Researcher: The target is an SMI1/KNR4 family protein from Streptomyces.

Target sequence: MTAVTQLLDDIQERLTLLRRPVVADLERPGLPEDELRRMLGDVPDEVRDWFSWCNGTRRRAGQTVGDAAFIPGYIFPSASEARGVRRPGHRDLDAMGEWLPILLSASSDLYAAVWKGSAFVGVAGVLQGAETEIEFLTVEEMLRVQLAAFGSGAYFLDEGELEVDDDLLDDAYRQVTGREPLD

Starting binder: DDFEDLIERLENAEENLPPEDRSLLEEVKEAIQELTGSSSPEDFSEEDFEKLDSKQKKKLIKAVNKLERKAFF

Modelled complex:
Amino acid sequence: MTAVTQLLDDIQERLTLLRRPVVADLERPGLPEDELRRMLGDVPDEVRDWFSWCNGTRRRAGQTVGDAAFIPGYIFPSASEARGVRRPGHRDLDAMGEWLPILLSASSDLYAAVWKGSAFVGVAGVLQGAETEIEFLTVEEMLRVQLAAFGSGAYFLDEGELEVDDDLLDDAYRQVTGREPLD
Amino acid sequence: DDFEDLIERLENAEENLPPEDRSLLEEVKEAIQELTGSSSPEDFSEEDFEKLDSKQKKKLIKAVNKLERKAFF
Repeated sequence: MTAVTQLLDDIQERLTLLRRPVVADLERPGLPEDELRRMLGDVPDEVRDWFSWCNGTRRRAGQTVGDAAFIPGYIFPSASEARGVRRPGHRDLDAMGEWLPILLSASSDLYAAVWKGSAFVGVAGVLQGAETEIEFLTVEEMLRVQLAAFGSGAYFLDEGELEVDDDLLDDAYRQVTGREPLD
Repeated sequence: DDFEDLIERLENAEENLPPEDRSLLEEVKEAIQELTGSSSPEDFSEEDFEKLDSKQKKKLIKAVNKLERKAFF
């Protein structure tokens, strides 16, 4: 059991307690090691842990983006979906290093793991109208912030959908990382 | 460009929005009116968008994101 897989289990438990439909749609367990290597090549251990835990979110007729969300606005992708988004490239991410999406949205917004050779660089947020920046130092750090957000109510259920209290999320980020959130 | 991308996102969300949630379109219009000071959100232009500071752009994008969460895939 790695930190990444334990934290993912903890988030799944939060989603279960909130009765989120995504729990039934997570394709778990993820890819076995030989398939991960074939699909993704040499990726950092945390990225390997990520896709070994889950290989995407099942789509259903009549499903909304909110029904599929693992965190507000973001969906756990399959390795194939992540490769597909990676393939055309991205100017800012390509300048940072090698990268692969680990969370996708209904738009071009995403979170990507970024690395250079054997050195992990961080998790970058690609957000509409913002510069692409490293937001978290590790996947573990991102998951700790997200889990804290579930615990504090920064992620909350509003009329059947996960929503975000930005101030409480900023508080969770500070508490976990000791840094100020990016603007 | 960021304006064209935002408009495309809004149009896609509107197209896939369940009928019972169409009142959320008024929230986006209200956000535009508040940010531009205009009573005519239909006249929202790229020039209007580019005048917004980062907090104002984030507020508008947040309203679009809320709409997107209700949309079908």

Modeller: All structures here are computed, and every binding outcome is a prediction drawn from them, not a measurement.

Researcher: Suppose we introduce D to M at position 2 of the binder. What happens to binding?

Modeller: Predicted binding decreases. D2, at the start of the first helix, hydrogen-bonds through its backbone to target Q128, while the mutant has no reliable placement on the target. Methionine could make the same backbone bond, so that contact doesn't explain the loss. We keep the starting design as the incumbent, our best so far.

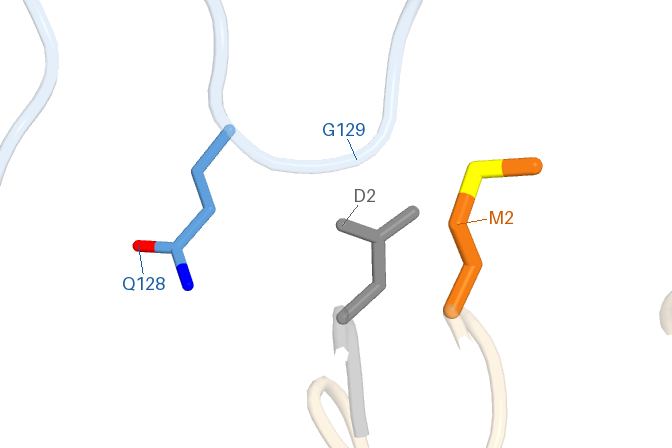
D to M at position 2 beside target Q128 and G129, with the old side chain gray, the new one orange and target residues blue. Throughout, dashed lines are the polar contacts of just the one model drawn; only those that persist from model to model count as bonds in the text.

Researcher: How does F to Y at position 73 affect the bound state?

Modeller: Its predicted stability is about the same. F73 ends the binder's tail, lying against target R59, Q63, T64, V65, A68 and I75, with a backbone hydrogen bond to Q63. Tyrosine preserves all this and adds a backbone bond to R59, while binder F72 loses touch with target T64. The extra hydroxyl seems merely tolerated, and F73 stays.

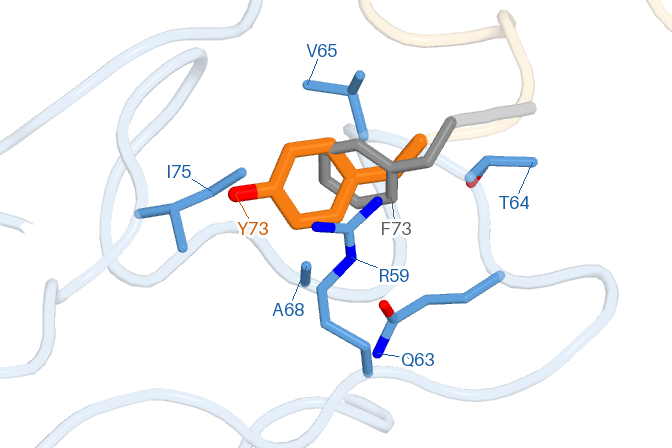
F to Y at position 73, with target R59, Q63, T64, V65, A68 and I75.

Researcher: Is K to M at position 70 an improvement or a regression?

Modeller: A predicted regression. K70, at the end of the fourth helix, rests against target E161 and hydrogen-bonds to the backbone of E159. With methionine, the binder's position becomes uncertain. A side chain with no polar tip may suit this acidic patch poorly.

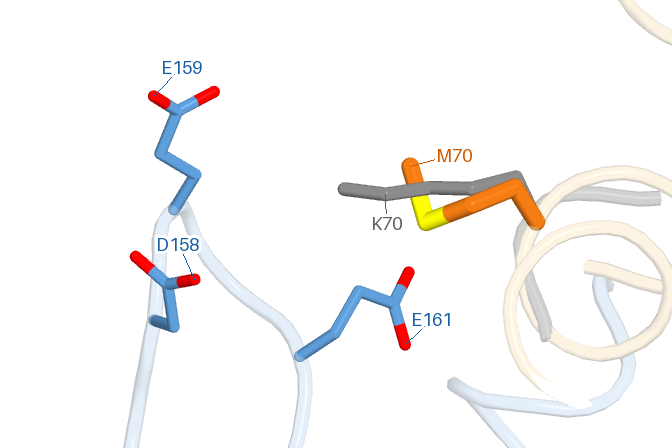
K to M at position 70, overlaid on the earlier pose, with target D158, E159 and E161.

Researcher: Could R to H at position 69 boost binding?

Modeller: No, it is expected to reduce it. R69, in the fourth helix, forms a salt bridge with target E163 and a backbone hydrogen bond with target G66. The mutant yields no trustworthy complex. Histidine is shorter and mostly uncharged, so it probably cannot sustain the bridge.

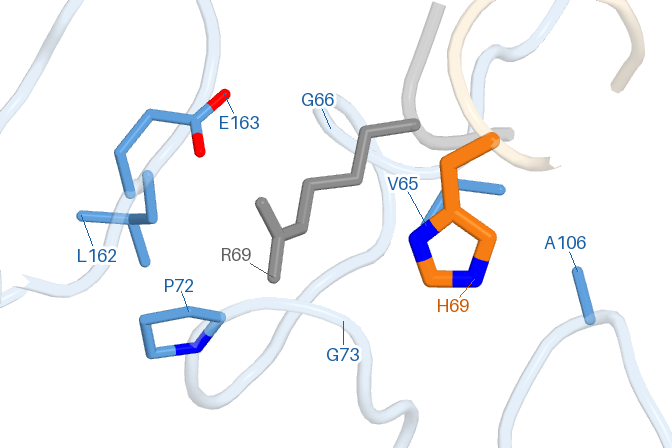
R to H at position 69, with target G66, P72, G73 and E163.

Researcher: Should we consider L to S at position 6 a downgrade?

Modeller: Yes, a predicted downgrade, and the binding arrangement is left in doubt. L6, in the first helix, only grazes target Q128, which hardly accounts for that. Perhaps leucine supports the binder's own fold in a way that small, polar serine cannot.

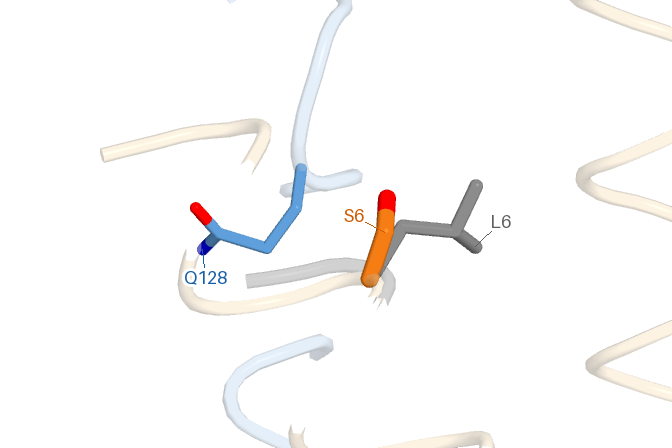
L to S at position 6, with target Q128.

Researcher: My colleague thinks F to L at position 73 makes the binder bind more poorly. Is that true?

Modeller: No, it is predicted to bind more strongly. Leucine gives up target A68 but keeps the tail's other contacts, including the backbone bond to Q63. Elsewhere, binder R9 gains a hydrogen bond to target Q128. The site evidently needs no aromatic ring, and a compact, branched hydrophobe may settle more easily by target V65 and I75. This mutant becomes the incumbent.

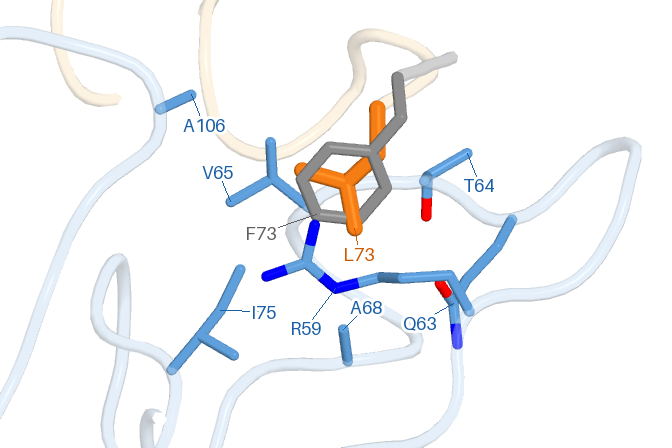
F to L at position 73, with target R59, Q63, T64, V65, A68 and I75.

Researcher: What happens to binding if we go on with L to A at position 73?

Modeller: Predicted binding falls sharply. Leucine reaches across the target patch from R59 to I75, whereas the alanine mutant finds no dependable docking position. Since phenylalanine, tyrosine and leucine all fit, a lone methyl group is probably too little to anchor the tail. L73 stays.

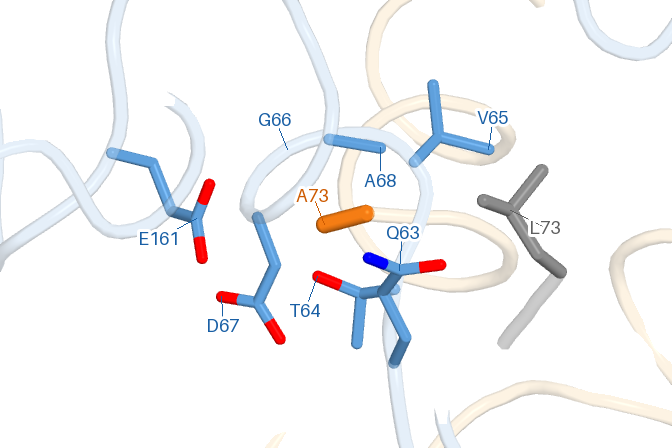
L to A at position 73, overlaid on the earlier pose, with target Q63, T64, V65 and A68.

Researcher: How would you characterise the effect of I to M at position 61 on the bound state?

Modeller: It is essentially unaltered in the prediction. I61, in the fourth helix, leans on target Q128. The longer, more flexible methionine also reaches target L127, and binder K57 meets target G129. Either hydrophobe seems to serve against this loop, and the added contacts bring no clear gain, so I61 remains.

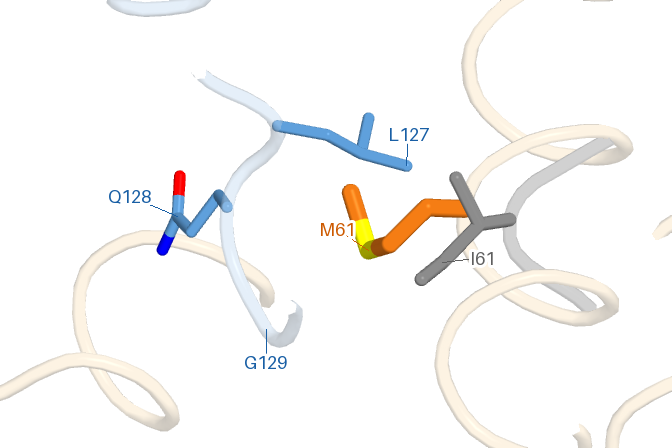
I to M at position 61, with target L127, Q128 and G129.

Researcher: Is K to R at position 58 an improvement or a regression over the incumbent?

Modeller: Neither; it is predicted to perform on par. K58, in the fourth helix, has no persistent target contact at this stage, and arginine only brushes target D183. The charge is conserved and little else changes, so we keep lysine.

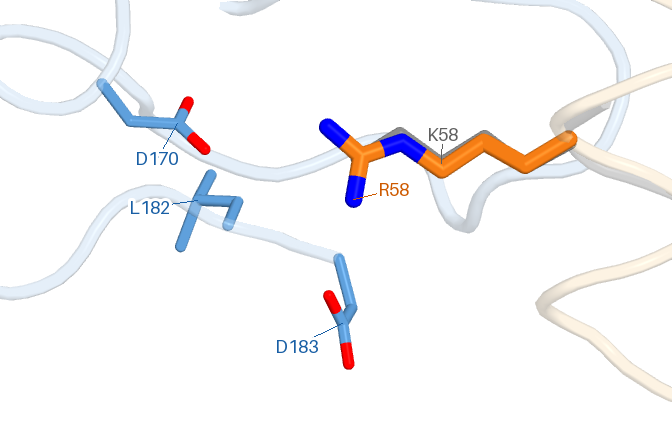
K to R at position 58, with target D170, L182 and D183.

Researcher: Could K to N at position 70 strengthen binding?

Modeller: No, predicted binding stays level. In the incumbent, K70 simply lies against target E161, and asparagine does likewise. Given the earlier methionine result, polarity may matter more here than positive charge, though that replacement was made in the starting design. K70 is retained.

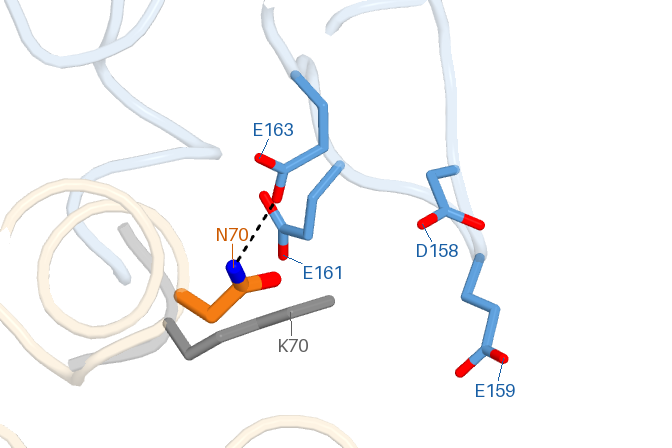
K to N at position 70, with target D158, E159, E161 and E163.

Researcher: Would K to Y at position 66 count as a downgrade?

Modeller: Yes, a large predicted downgrade. K66, in the fourth helix, sits against target E163, the partner of binder R69. With tyrosine, no convincing complex emerges. A rigid, neutral ring may crowd an acidic spot that a flexible, positive lysine suits.

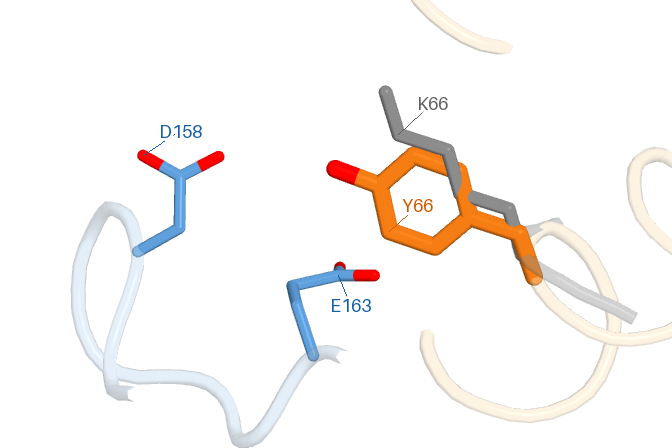
K to Y at position 66, overlaid on the earlier pose, with target D158 and E163.

Researcher: My colleague expects R to K at position 69 to weaken binding. Do you agree?

Modeller: Yes, the prediction sides with your colleague. Lysine keeps the salt bridge to target E163 and the backbone bond to G66, but loses arginine's contact with target G73. Binder K62 also loses its close fit against target D166. Charge alone seems insufficient, and arginine's broad, flat tip may fit this surface better.

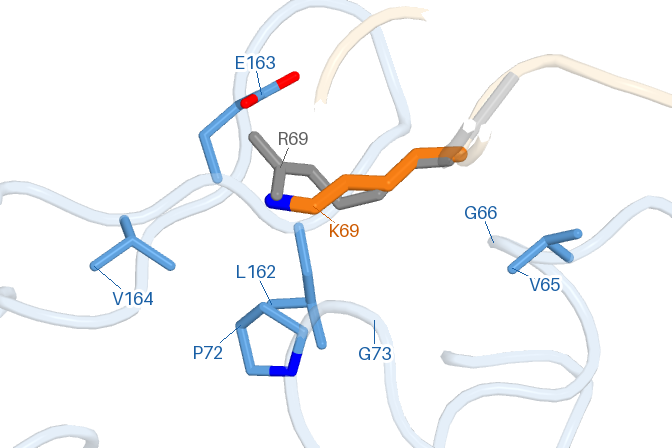
R to K at position 69, with target G66, P72, G73 and E163.

Researcher: What does D to L at position 5 do to binding?

Modeller: Predicted binding increases greatly. D5, in the first helix, makes only glancing contact with target Q128, whereas leucine nestles against it. Binder D2 gains another hydrogen bond to Q128 and a contact with target G129, and binder K55 meets target D183, although binder K62 loses its salt bridge to target D166. Leucine probably covers the glutamine's nonpolar stretch better than a short, charged side chain can, seating the helix more closely. This is the new incumbent.

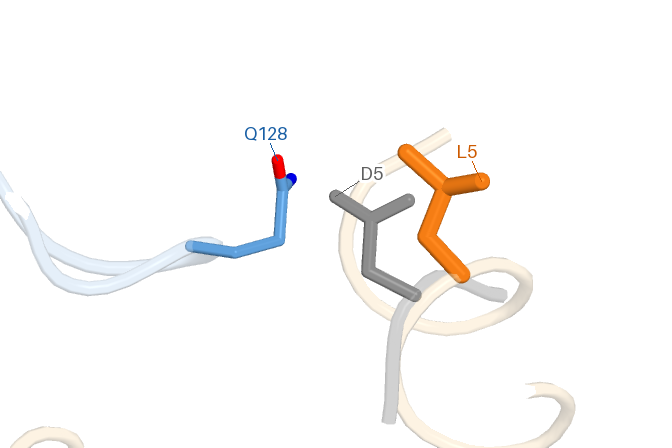
D to L at position 5, with target Q128.

Researcher: What is the impact of R to N at position 9 on the bound state?

Modeller: The modelled complex is strongly destabilised. R9, in the first helix, lies against target S107, hydrogen-bonds to it and forms a salt bridge with target D109. Asparagine scarcely reaches S107, and the binder shifts. Binder D2 and L5 lose contacts at target Q128 and G129, and binder E8 ends up near the like-charged target D109. A new salt bridge from binder K58 to target D167 doesn't compensate. Arginine's reach and charge appear to hold this helix in place.

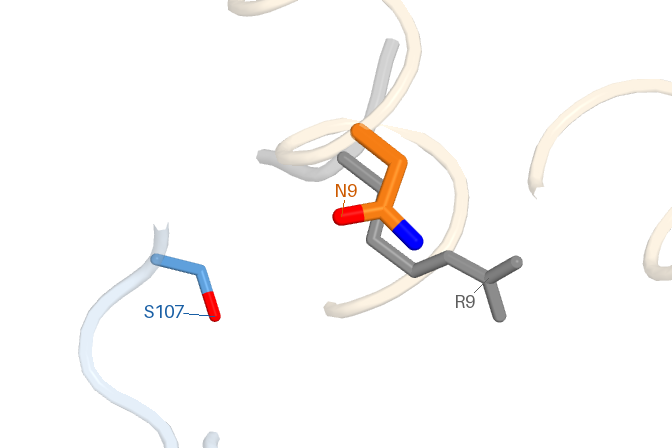
R to N at position 9, with the old binder overlaid on the new pose and target S107 drawn.

Researcher: Is F to M at position 72 a step forward or back?

Modeller: A step back, as computed. F72, in the tail, covers target G62 and T64, while methionine holds only G62. A broad ring probably spans this stretch of loop better than a narrow chain does.

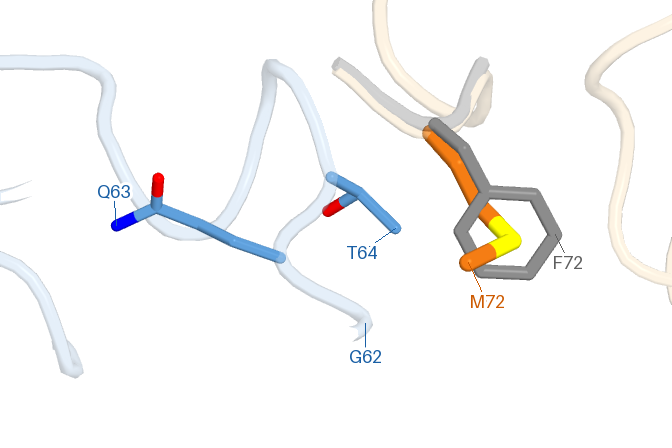
F to M at position 72, with target G62, Q63 and T64.

Researcher: Could N to Q at position 65 boost binding?

Modeller: Yes, a boost is predicted. N65, in the fourth helix, only skims target P72, G73, Y74, S105 and D109. Glutamine is a methylene longer, which apparently lets its amide make the new hydrogen bonds to Y74 and D109. These seem to outweigh the contacts that binder K55, I61 and K62 lose with target D183, A130 and L127, respectively. The mutant takes over as incumbent.

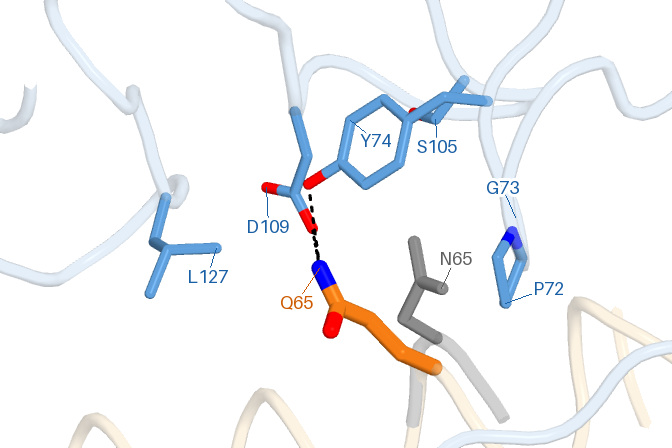
N to Q at position 65, with target P72, G73, Y74, S105 and D109.

Researcher: Should R to E at position 69 be considered a downgrade?

Modeller: Yes, it is predicted to be one. Glutamate keeps the contacts with target G66, P72 and G73, and even hydrogen-bonds to the G73 backbone. But it forfeits the salt bridge to target E163 and puts negative charge near target E161. That mismatch probably outweighs gains elsewhere, such as a hydrogen bond from binder E68 to target S107. R69 stays.

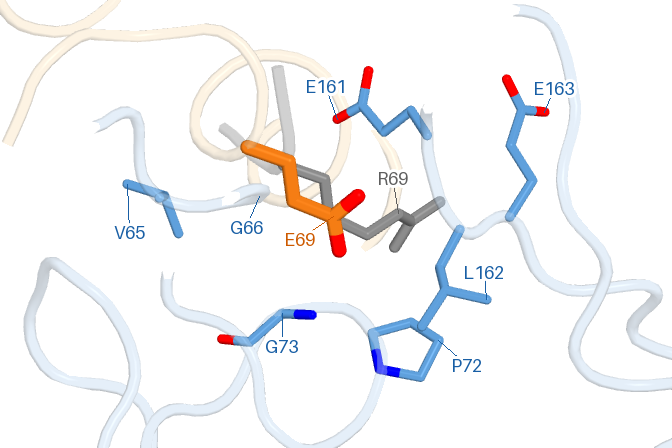
R to E at position 69, with target G66, P72, G73, E161 and E163.

Researcher: Which design is best overall?

Modeller: The one carrying D to L at position 5, N to Q at position 65 and F to L at position 73. Its predicted binding is far better than the starting design's, with a confidently modelled interface.

Final binder: DDFELLIERLENAEENLPPEDRSLLEEVKEAIQELTGSSSPEDFSEEDFEKLDSKQKKKLIKAVQKLERKAFL

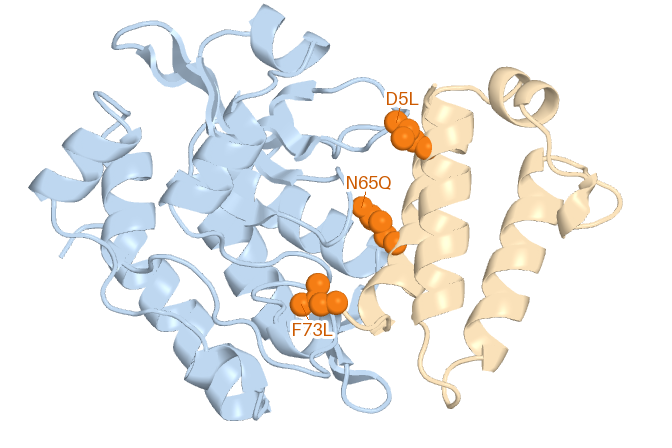
The final complex, with the target pale blue, the binder pale orange and the side chains that differ from the start as orange spheres.

Researcher: So what does this target want from a binder?

Modeller: In the first helix, the predictions favor leucine at 5 against target Q128, supported by binder D2 and L6, and arginine at 9 to reach target S107 and D109. In the fourth helix, they favor glutamine at 65 for target Y74 and D109, and arginine at 69 for both the charge of target E163 and the surface by target G73. Lysine suits 66, a polar side chain suits 70, and either isoleucine or methionine serves at 61. The tail, whose backbone bonds to target Q63 and V65, does best with phenylalanine at 72 and leucine at 73.

They argue against shrinking the side chains at 6 or 9, cutting 73 down to alanine, placing tyrosine at 66 or methionine at 2, 70 or 72, and giving up arginine at 69, even for lysine.